The target, protein-L-isoaspartate carboxylmethyltransferase from Microbacterium (possibly a single domain of it): MPMPYRSSALLEAWLAEFTTDHALGGLVRVIPQDGTLGEDTGLIVFPLGGGTTSVYIEPVAVGDFRWRIHFEPREQEAVMSSAQVHAMAAELEMSAALCDFIEAKSAEHIAATKTA

The starting binder, a nanobody: QVQLVESGGGLVQAGGSLRLSCAASESIFSSYNIGWFRQAPGPEREFVATISHKRNIKYYRNSVKGRFTISRDNAKNTVYLQMNNMKPEDTAVYYCAATFRLFDDDSDDYKYWGQGTQVTVSS

The predicted pose of the binder on its target:
């Protein structure tokens, strides 16, 4: 049996639900996958630290409810004030909260599909 | 030193197709995400599409989704922009550019730029 599919449209709806209670700030977006590698769904992408670090969130595997946050390498050393570091800490907390939310939604979605 | 070179521009009738090529140095191609921008008469370069250097993850400006396709050929260190169902508003100088940032549609964040190739769509 194929595992439950999590389309980009579904992810956009989950993000919209999340943002009713959270200000995401910056450029958070779903990037649809073209499916050439058998990907389950899109990626959720946002900048971190004023855009000095690219971050994306994707499922651990096809059909897995777990998601992981990927921090891409920086091109060069980041030098930040304490205020900038405080802002980045808030962004990190938000990224963790978003990932927790998406995992909960994924688990519910997969469970609902199996009982159908 | 030339690190990105566009080719494939030209004149095409509305509804037609054109493929642009961006040949990149090996160091740029292997480490940077490559995208396309365009500039019609006016002050700003407009984001068109970008492709990540890992996983070939693609991101498009909404107005070109479904008409344009970005792709990579690792054997040739080349990124392509296939433009189908072209419209007069697609007329512009097209630039390829490279950035270390993922899925970035802000031209100010792109470090390396080609010289541009003219694309003209006649009605």
């Amino acid at each position: 049996m194929p595992m439950p599919y999590r389309s980009s449209a579904l992810l956009e709806a989950w993000l919209a639900e999340f943002t009713t209670d959270h200000a995401l700030g910056g450029l958070v977006r779903v990037i649809p996958q073209d499916g050439t590698l058998g990907e389950d769904t899109g990626l959720i992408v946002f900048p971190l630290g004023g855009g000095t670090t690219s971050v994306y969130i994707e499922p651990v595997a096809v059909g897995d409810f777990r998601w992981r946050i990927h921090f891409e390498p920086r091109e060069q050393e980041a030098v930040m004030s304490s205020a900038q570091v405080h802002a980045m800490a808030a962004e990190l907390e938000m990224s963790a909260a978003l990932c927790d939310f998406i995992e909960a939604k994924s688990a519910e979605h997969i469970a609902a599909t199996k009982t159908a | 030193q030339v690190q990105l070179v566009e080719s494939g521009g030209g004149l095409v009738q509305a509804g037609g197709s054109l493929r642009l090529s961006c040949a990149a140095s090996e160091s740029i191609f292997s480490s940077y995400n490559i995208g396309w921008f365009r500039q019609a008469p006016g002050p700003e370069r407009e984001f068109v599409a970008t492709i990540s250097h890992k996983r070939n993850i693609k991101y498009y400006r909404n107005s070109v989704k479904g008409r344009f396709t970005i792709s990579r050929d690792n054997a040739k260190n080349t990124v392509y922009l296939q433009m189908n169902n072209m419209k007069p508003e697609d007329t512009a100088v097209y630039y390829c550019a490279a950035t270390f940032r993922l899925f970035d549609d802000d031209s100010d964040d792109y470090k390396y730029w080609g010289q541009g190739t003219q694309v003209t769509v006649s009605s």

The site lay on target strands carrying R29, I31 to Q33, L43, V45, T52 to S54, Y56, E58 and P59, and on loops carrying D34, G51, V60, E72, P73 and E75. Residues are numbered sequentially along each chain, without an antibody numbering scheme, and every mutation was in the binder.

Nothing was measured in a laboratory: all structures and outcomes came from computational prediction. Each candidate was made from the current lead and compared with it. The first lead was the starting nanobody, which could not be placed confidently on the target.

## Candidate 1: R101H and K111D

R101H and K111D, both in CDR3, made a poorer predicted binder. One replaced a long cation with a shorter, mostly neutral ring, and the other reversed a charge. Neither design had a reliable pose, so contacts could not explain the difference. The starting sequence remained the lead.

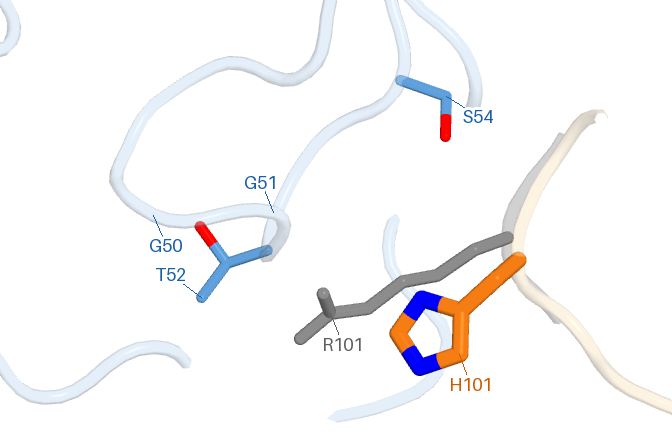
Binder R101H near target G50, G51, T52 and S54, with the old side chain gray, the new one orange and target residues blue. Only one of the repeated predictions is pictured each time, with dashes for its possible hydrogen bonds; only those that persist from model to model count as bonds in the text.

## Candidate 2: T99A

With T99A, at the start of CDR3, the nanobody became a better predicted binder and the mutation was carried forward. A defined pose emerged, although A99 itself made no consistent contact with the target. The benefit was probably indirect: removing threonine's branched side chain may have let the loop settle differently.

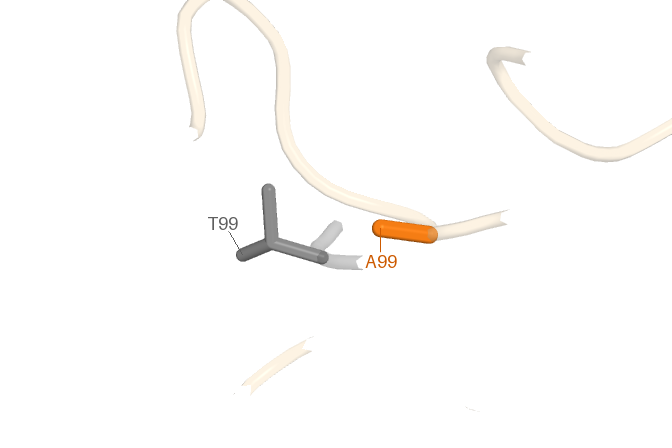
Binder T99A, with no target residue close enough to be drawn.

## Candidate 3: S52L and F100L

Combining S52L in CDR2 with F100L in CDR3 gave a much poorer predicted binder, and the lead stood. Binder F100 had rested against target P73, R74 and E75, while binder S52 had made no regular contact. The candidate had no dependable pose. Either the smaller side chain at 100 or the larger one at 52 could have been responsible.

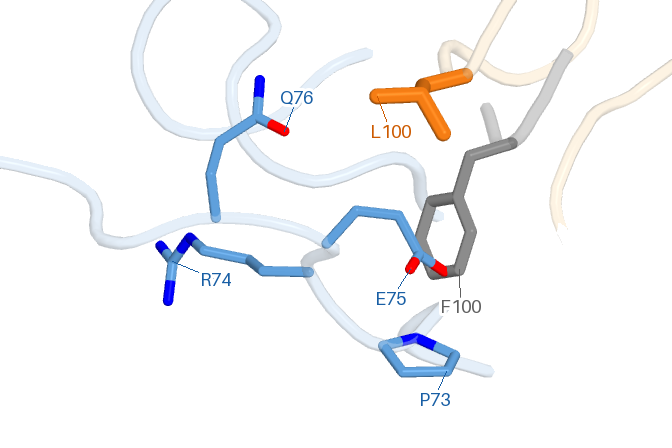
Binder F100L beside target P73, R74, E75 and Q76.

## Candidate 4: N56D and K111R

N56D in CDR2 and K111R in CDR3 produced a comparable predicted binder, and neither was kept. Binder residue 56 only grazed target Q33, as either amide or acid. Binder K111 had formed a salt bridge with target E75, whereas arginine merely brushed it. That bridge apparently mattered little, unless the two mutations offset each other.

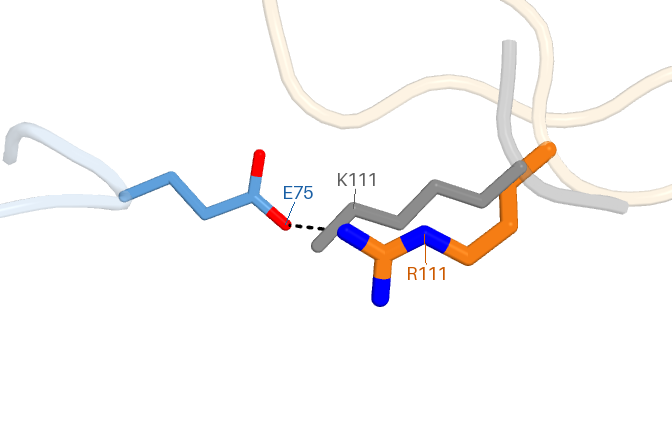
Binder K111R beside target E75.

## Candidate 5: F100L and D104T

A much poorer predicted binder resulted from F100L with D104T, both in CDR3, so the lead was unchanged. The binder lost the aromatic ring that had lain against target P73, R74 and E75, along with an acid that had no lasting target contact. With no trustworthy pose left, the two effects could not be separated.

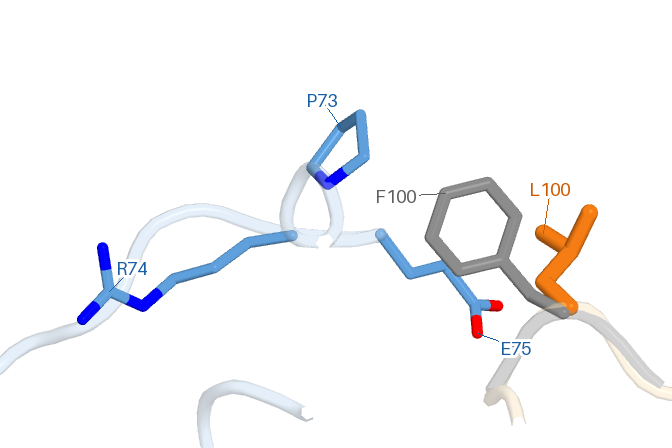
Binder F100L next to target P73, R74 and E75.

## Candidate 6: F100L and D108N

Pairing F100L with D108N, also in CDR3, yielded a far poorer predicted binder that was set aside. Binder D108 had not engaged the target, and asparagine kept its shape while removing its charge. The pose again became uncertain. At this stage the shared loss of F100's packing around target P73 looked the likeliest cause, though F100L had not been tested alone.

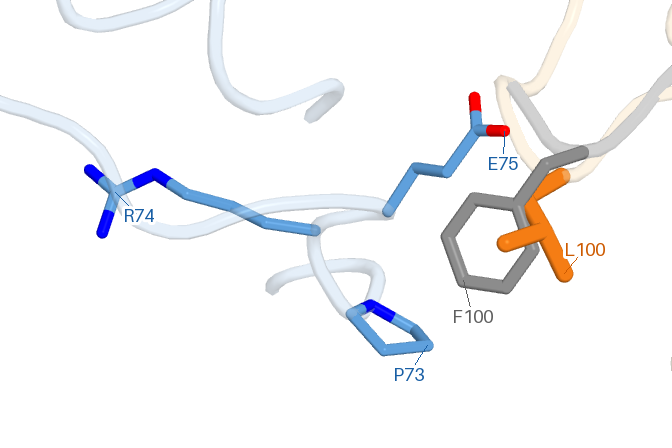
Binder F100L with target P73, R74 and E75.

## Candidate 7: F100L and Y110F

F100L together with Y110F, near the end of CDR3, gave a better predicted binder, which became the current lead. Binder L100 packed against target P73 and E75 and made a backbone hydrogen bond to E75. Binder residue 110 stayed out of regular contact with or without its hydroxyl.

The interface also rearranged. Binder R101 gained packing on target T53 and E72 and a hydrogen bond to target S54. Binder L102 stopped packing on target Y56 and E72, and binder R55 lost its hydrogen bond to Y56. Leucine was therefore acceptable at 100 in the right context, perhaps because Y110F changed how the loop sat, but the gain belonged to the pair.

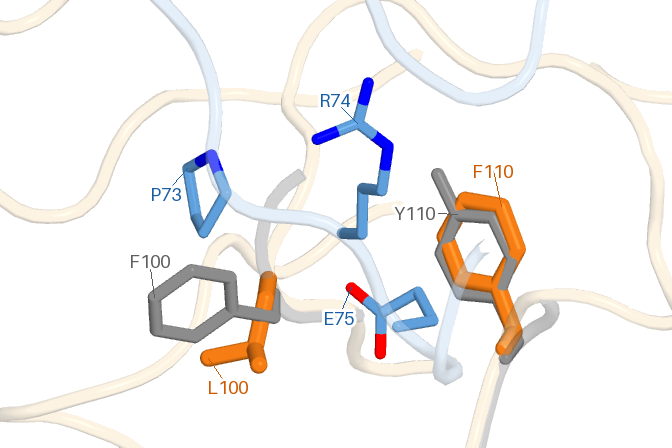
Binder F100L and Y110F with target P73, R74 and E75, the old binder laid onto the new pose.

## Candidate 8: A99I

The CDR3 mutation A99I made a poorer predicted binder, and alanine stayed. Binder A99 now lightly touched target E75, but isoleucine had no persistent contact. Binder R101 lost its packing on target T53 and its hydrogen bond to target S54, and binder F103 lost a backbone hydrogen bond to target E72. New contacts, from binder R55 to target H70 and from R101 to the target T52 backbone, did not compensate. Isoleucine, like threonine, branches close to the backbone, which may have distorted the base of the loop.

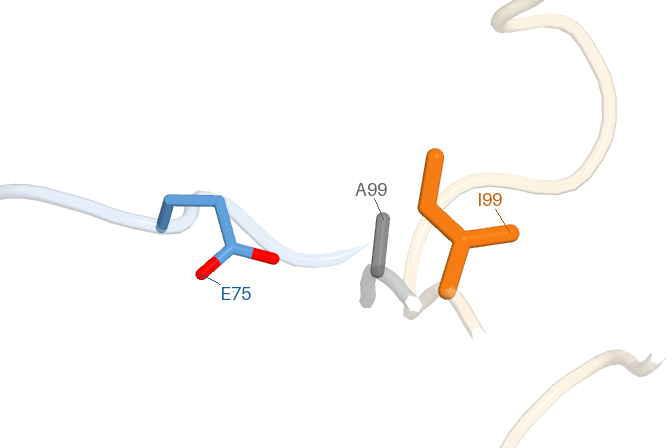
Binder A99I near target E75.

## Candidate 9: S52L and D109N

When S52L in CDR2 was joined by D109N in CDR3, the result was a much poorer predicted binder, and both were dropped. Binder D109 had lain against target E75, so neutralizing it might have eased repulsion between two acids. No reliable pose remained to show this, and the added bulk at binder position 52 could have masked any benefit.

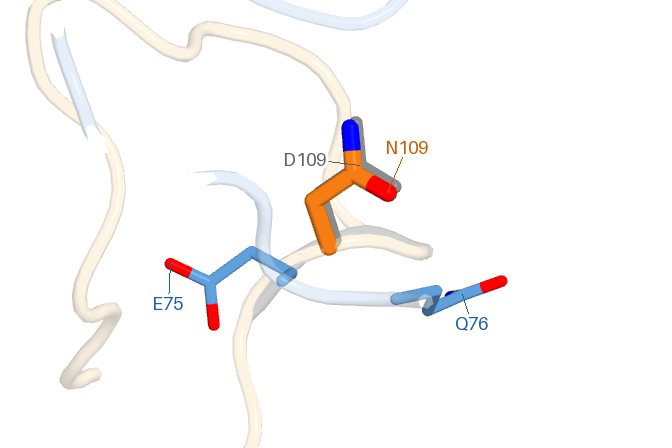
Binder D109N near target E75 and Q76, the variant laid onto the earlier design's pose.

## Candidate 10: L100D and F103L

The candidate carrying L100D and F103L in CDR3 was a far poorer predicted binder, with no clear pose, and the lead held. Binder F103 had covered a hydrophobic patch of target I31, L43, V45 and Y56, for which leucine offered less surface. Aspartate at 100 put a negative charge where leucine had packed on target P73 and the acidic E75. Either mutation could plausibly have done the damage.

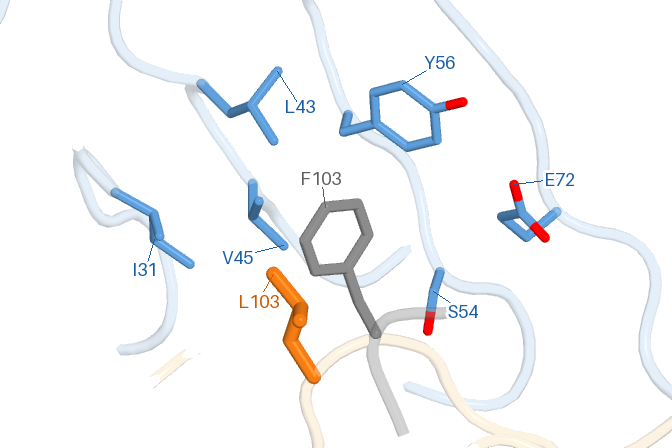
Binder F103L among target I31, L43, V45, S54, Y56 and E72.

## Candidate 11: D104T and D109N

D104T and D109N, both in CDR3, created a better predicted binder that took over as the current lead. Binder residue 104 had no steady contact before or after, and N109 only skimmed target E75, against which D109 had packed. Binder R101 gained hydrogen bonds to the backbone of target T52 and T53.

Removing two negative charges may have suited a site containing target E72 and E75, though neither mutation was isolated. Each had earlier appeared in a much poorer predicted binder, a reminder that a pair's outcome says little about either member.

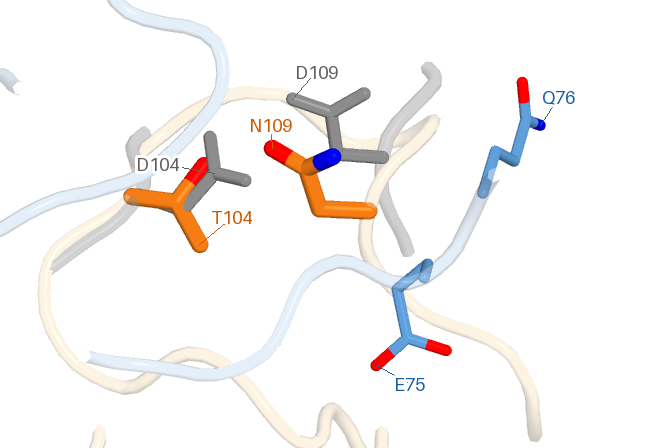
Binder D109N and D104T, shown with target E75 and Q76.

## Candidate 12: S52L and N56D

Two CDR2 mutations, S52L and N56D, led to a much poorer predicted binder and were discarded. Binder S52 had no stable contact and N56 only brushed target Q33, yet the pose could no longer be trusted. N56D had been tolerated in candidate 4, so suspicion fell on the leucine.

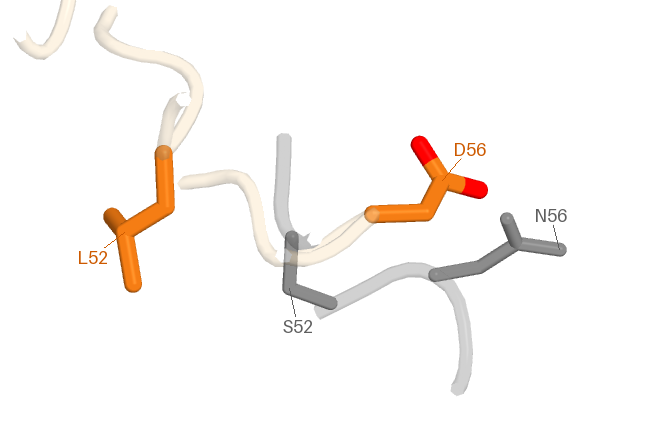
Binder N56D and S52L, with no target residue near enough to be drawn.

## Candidate 13: F103L

On its own, F103L in CDR3 gave a far poorer predicted binder, so phenylalanine was retained. Leucine still packed on target V45 and Y56, lay against S54 and E72, and kept the backbone hydrogen bond to E72. However, it no longer reached target I31 or L43, and the backbone hydrogen bond to target S54 was gone.

Nearby, binder L100 lost its packing on target P73, and binder R101 lost its bonds to the target G51 and T52 backbone. The broad ring seemed both to span the patch and to hold its neighbours in place.

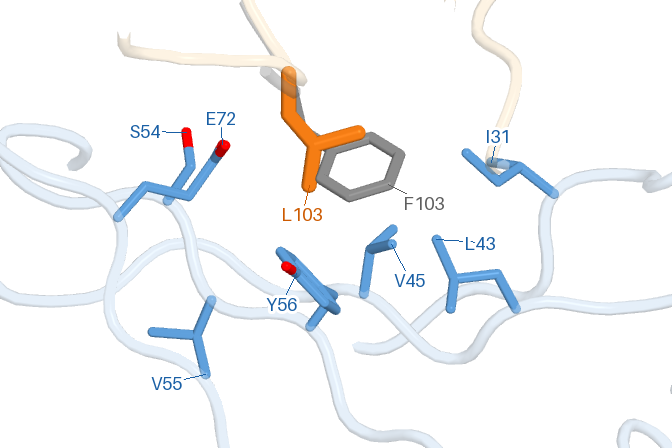
Binder F103L against target I31, L43, V45, S54, V55, Y56 and E72.

## Candidate 14: S52L

S52L alone in CDR2 was enough to make a much poorer predicted binder, and serine stayed. No convincing pose was found, as in every candidate carrying this mutation. Since binder S52 had no regular target contact, lost contacts did not explain the result. Leucine may have crowded the neighbouring loops, or removed a hydroxyl that supported CDR2.

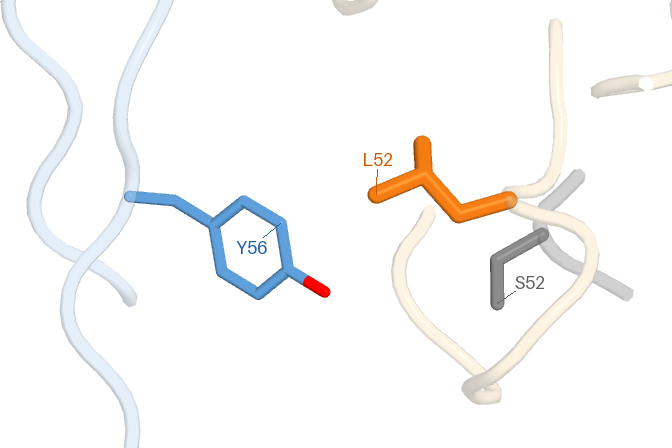
Binder S52L near target Y56.

## Candidate 15: R101N

A far poorer predicted binder came from R101N in CDR3, leaving the lead in place. Binder R101 had hydrogen-bonded to target S54 and the backbone of G51, T52 and T53, while packing on T53 and E72. Asparagine only grazed target E72, P73 and E75. Binder F103 also lost its backbone bond to target S54, and binder K58 its packing on target D34. A short amide apparently could not replace arginine's reach and multiple hydrogen-bond donors.

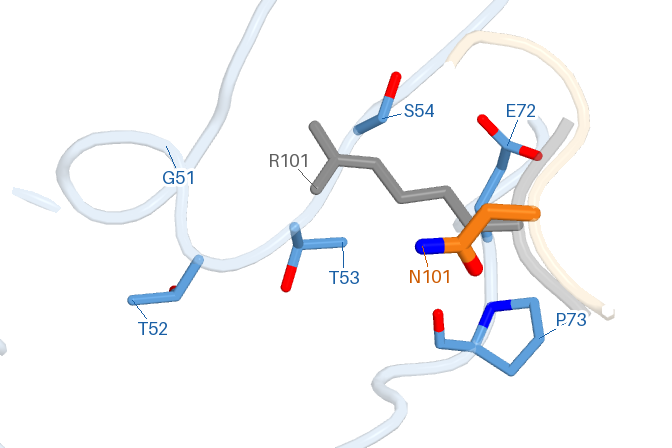
Binder R101N with target G51, T52, T53, S54, E72 and P73.

## Candidate 16: R101T

R101T, at the same CDR3 position, made a much poorer predicted binder and was not kept. Threonine packed on target E72 and hydrogen-bonded to the backbone of target P73, but arginine's bonds to target G51 through S54 all disappeared. Binder K58 again lost its packing on target D34. One local bond seemed a weak substitute for a network held by a long, positive side chain.

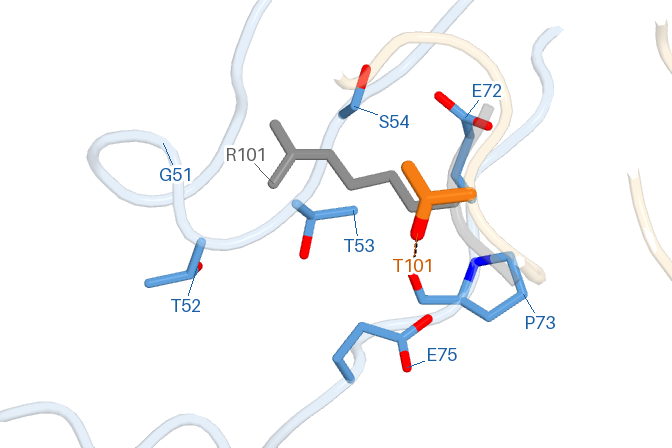
Binder R101T with target G51, T52, T53, S54, E72, P73 and E75.

## Candidate 17: K54N

With K54N in CDR2, the candidate was neither a better nor a poorer predicted binder, and the lead was kept. Neither side chain engaged the target consistently. Binder K58 lost its packing on target D34 here too, which suggested that this loss was not the main cost of the R101 mutations.

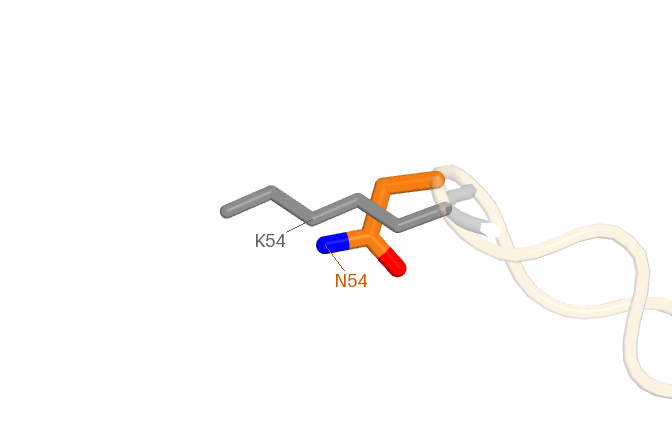
Binder K54N, with no target residue within drawing range.

## What the predictions favored

The best design was candidate 11, carrying T99A, F100L, D104T, D109N and Y110F. It was a far better predicted binder than the start, although its modelled interface was only moderately confident.

Its sequence: QVQLVESGGGLVQAGGSLRLSCAASESIFSSYNIGWFRQAPGPEREFVATISHKRNIKYYRNSVKGRFTISRDNAKNTVYLQMNNMKPEDTAVYYCAAALRLFTDDSDNFKYWGQGTQVTVSS

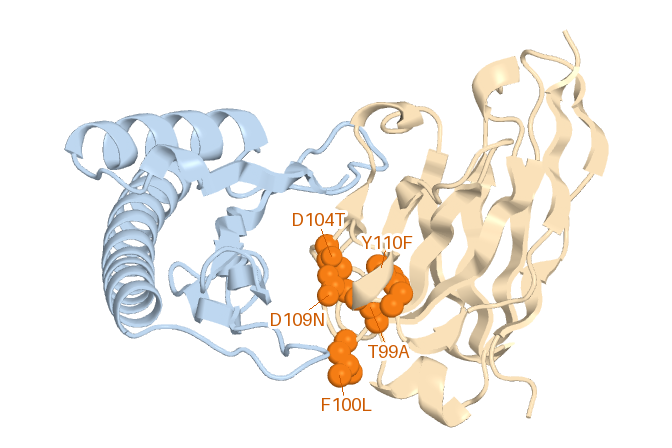
The whole final complex, with the target pale blue, the binder pale orange and side chains that differ from the start as orange spheres.

CDR2 and the adjoining framework formed one side of the modelled interface. Binder R55 and K58 made salt bridges with target E58 and D34, respectively, and binder Y60 hydrogen-bonded to D34. Binder I57 packed on target L43 and Y56, binder Y59 on target I31, and binder K65 on target P32. None of these binder positions was mutated, so their importance remained untested.

The clearest preferences lay in CDR3. The predictions favored a large aromatic side chain at binder 103, spanning target I31, L43, V45 and Y56, and arginine at binder 101, bonding to target G51 through S54. Backbone hydrogen bonds from binder L100, L102 and F103 to target E75, E72 and S54 secured this stretch. A hydrophobic side chain at binder 100 suited target P73, with leucine favored only once Y110F accompanied it.

Behind these contacts, the predictions favored small side chains at binder 52 and 99, and neutral residues at 104 and 109 as a pair. They argued against shortening R101, shrinking F103, adding bulk at 52 or branching at 99, and, less certainly, placing binder acids beside target E75.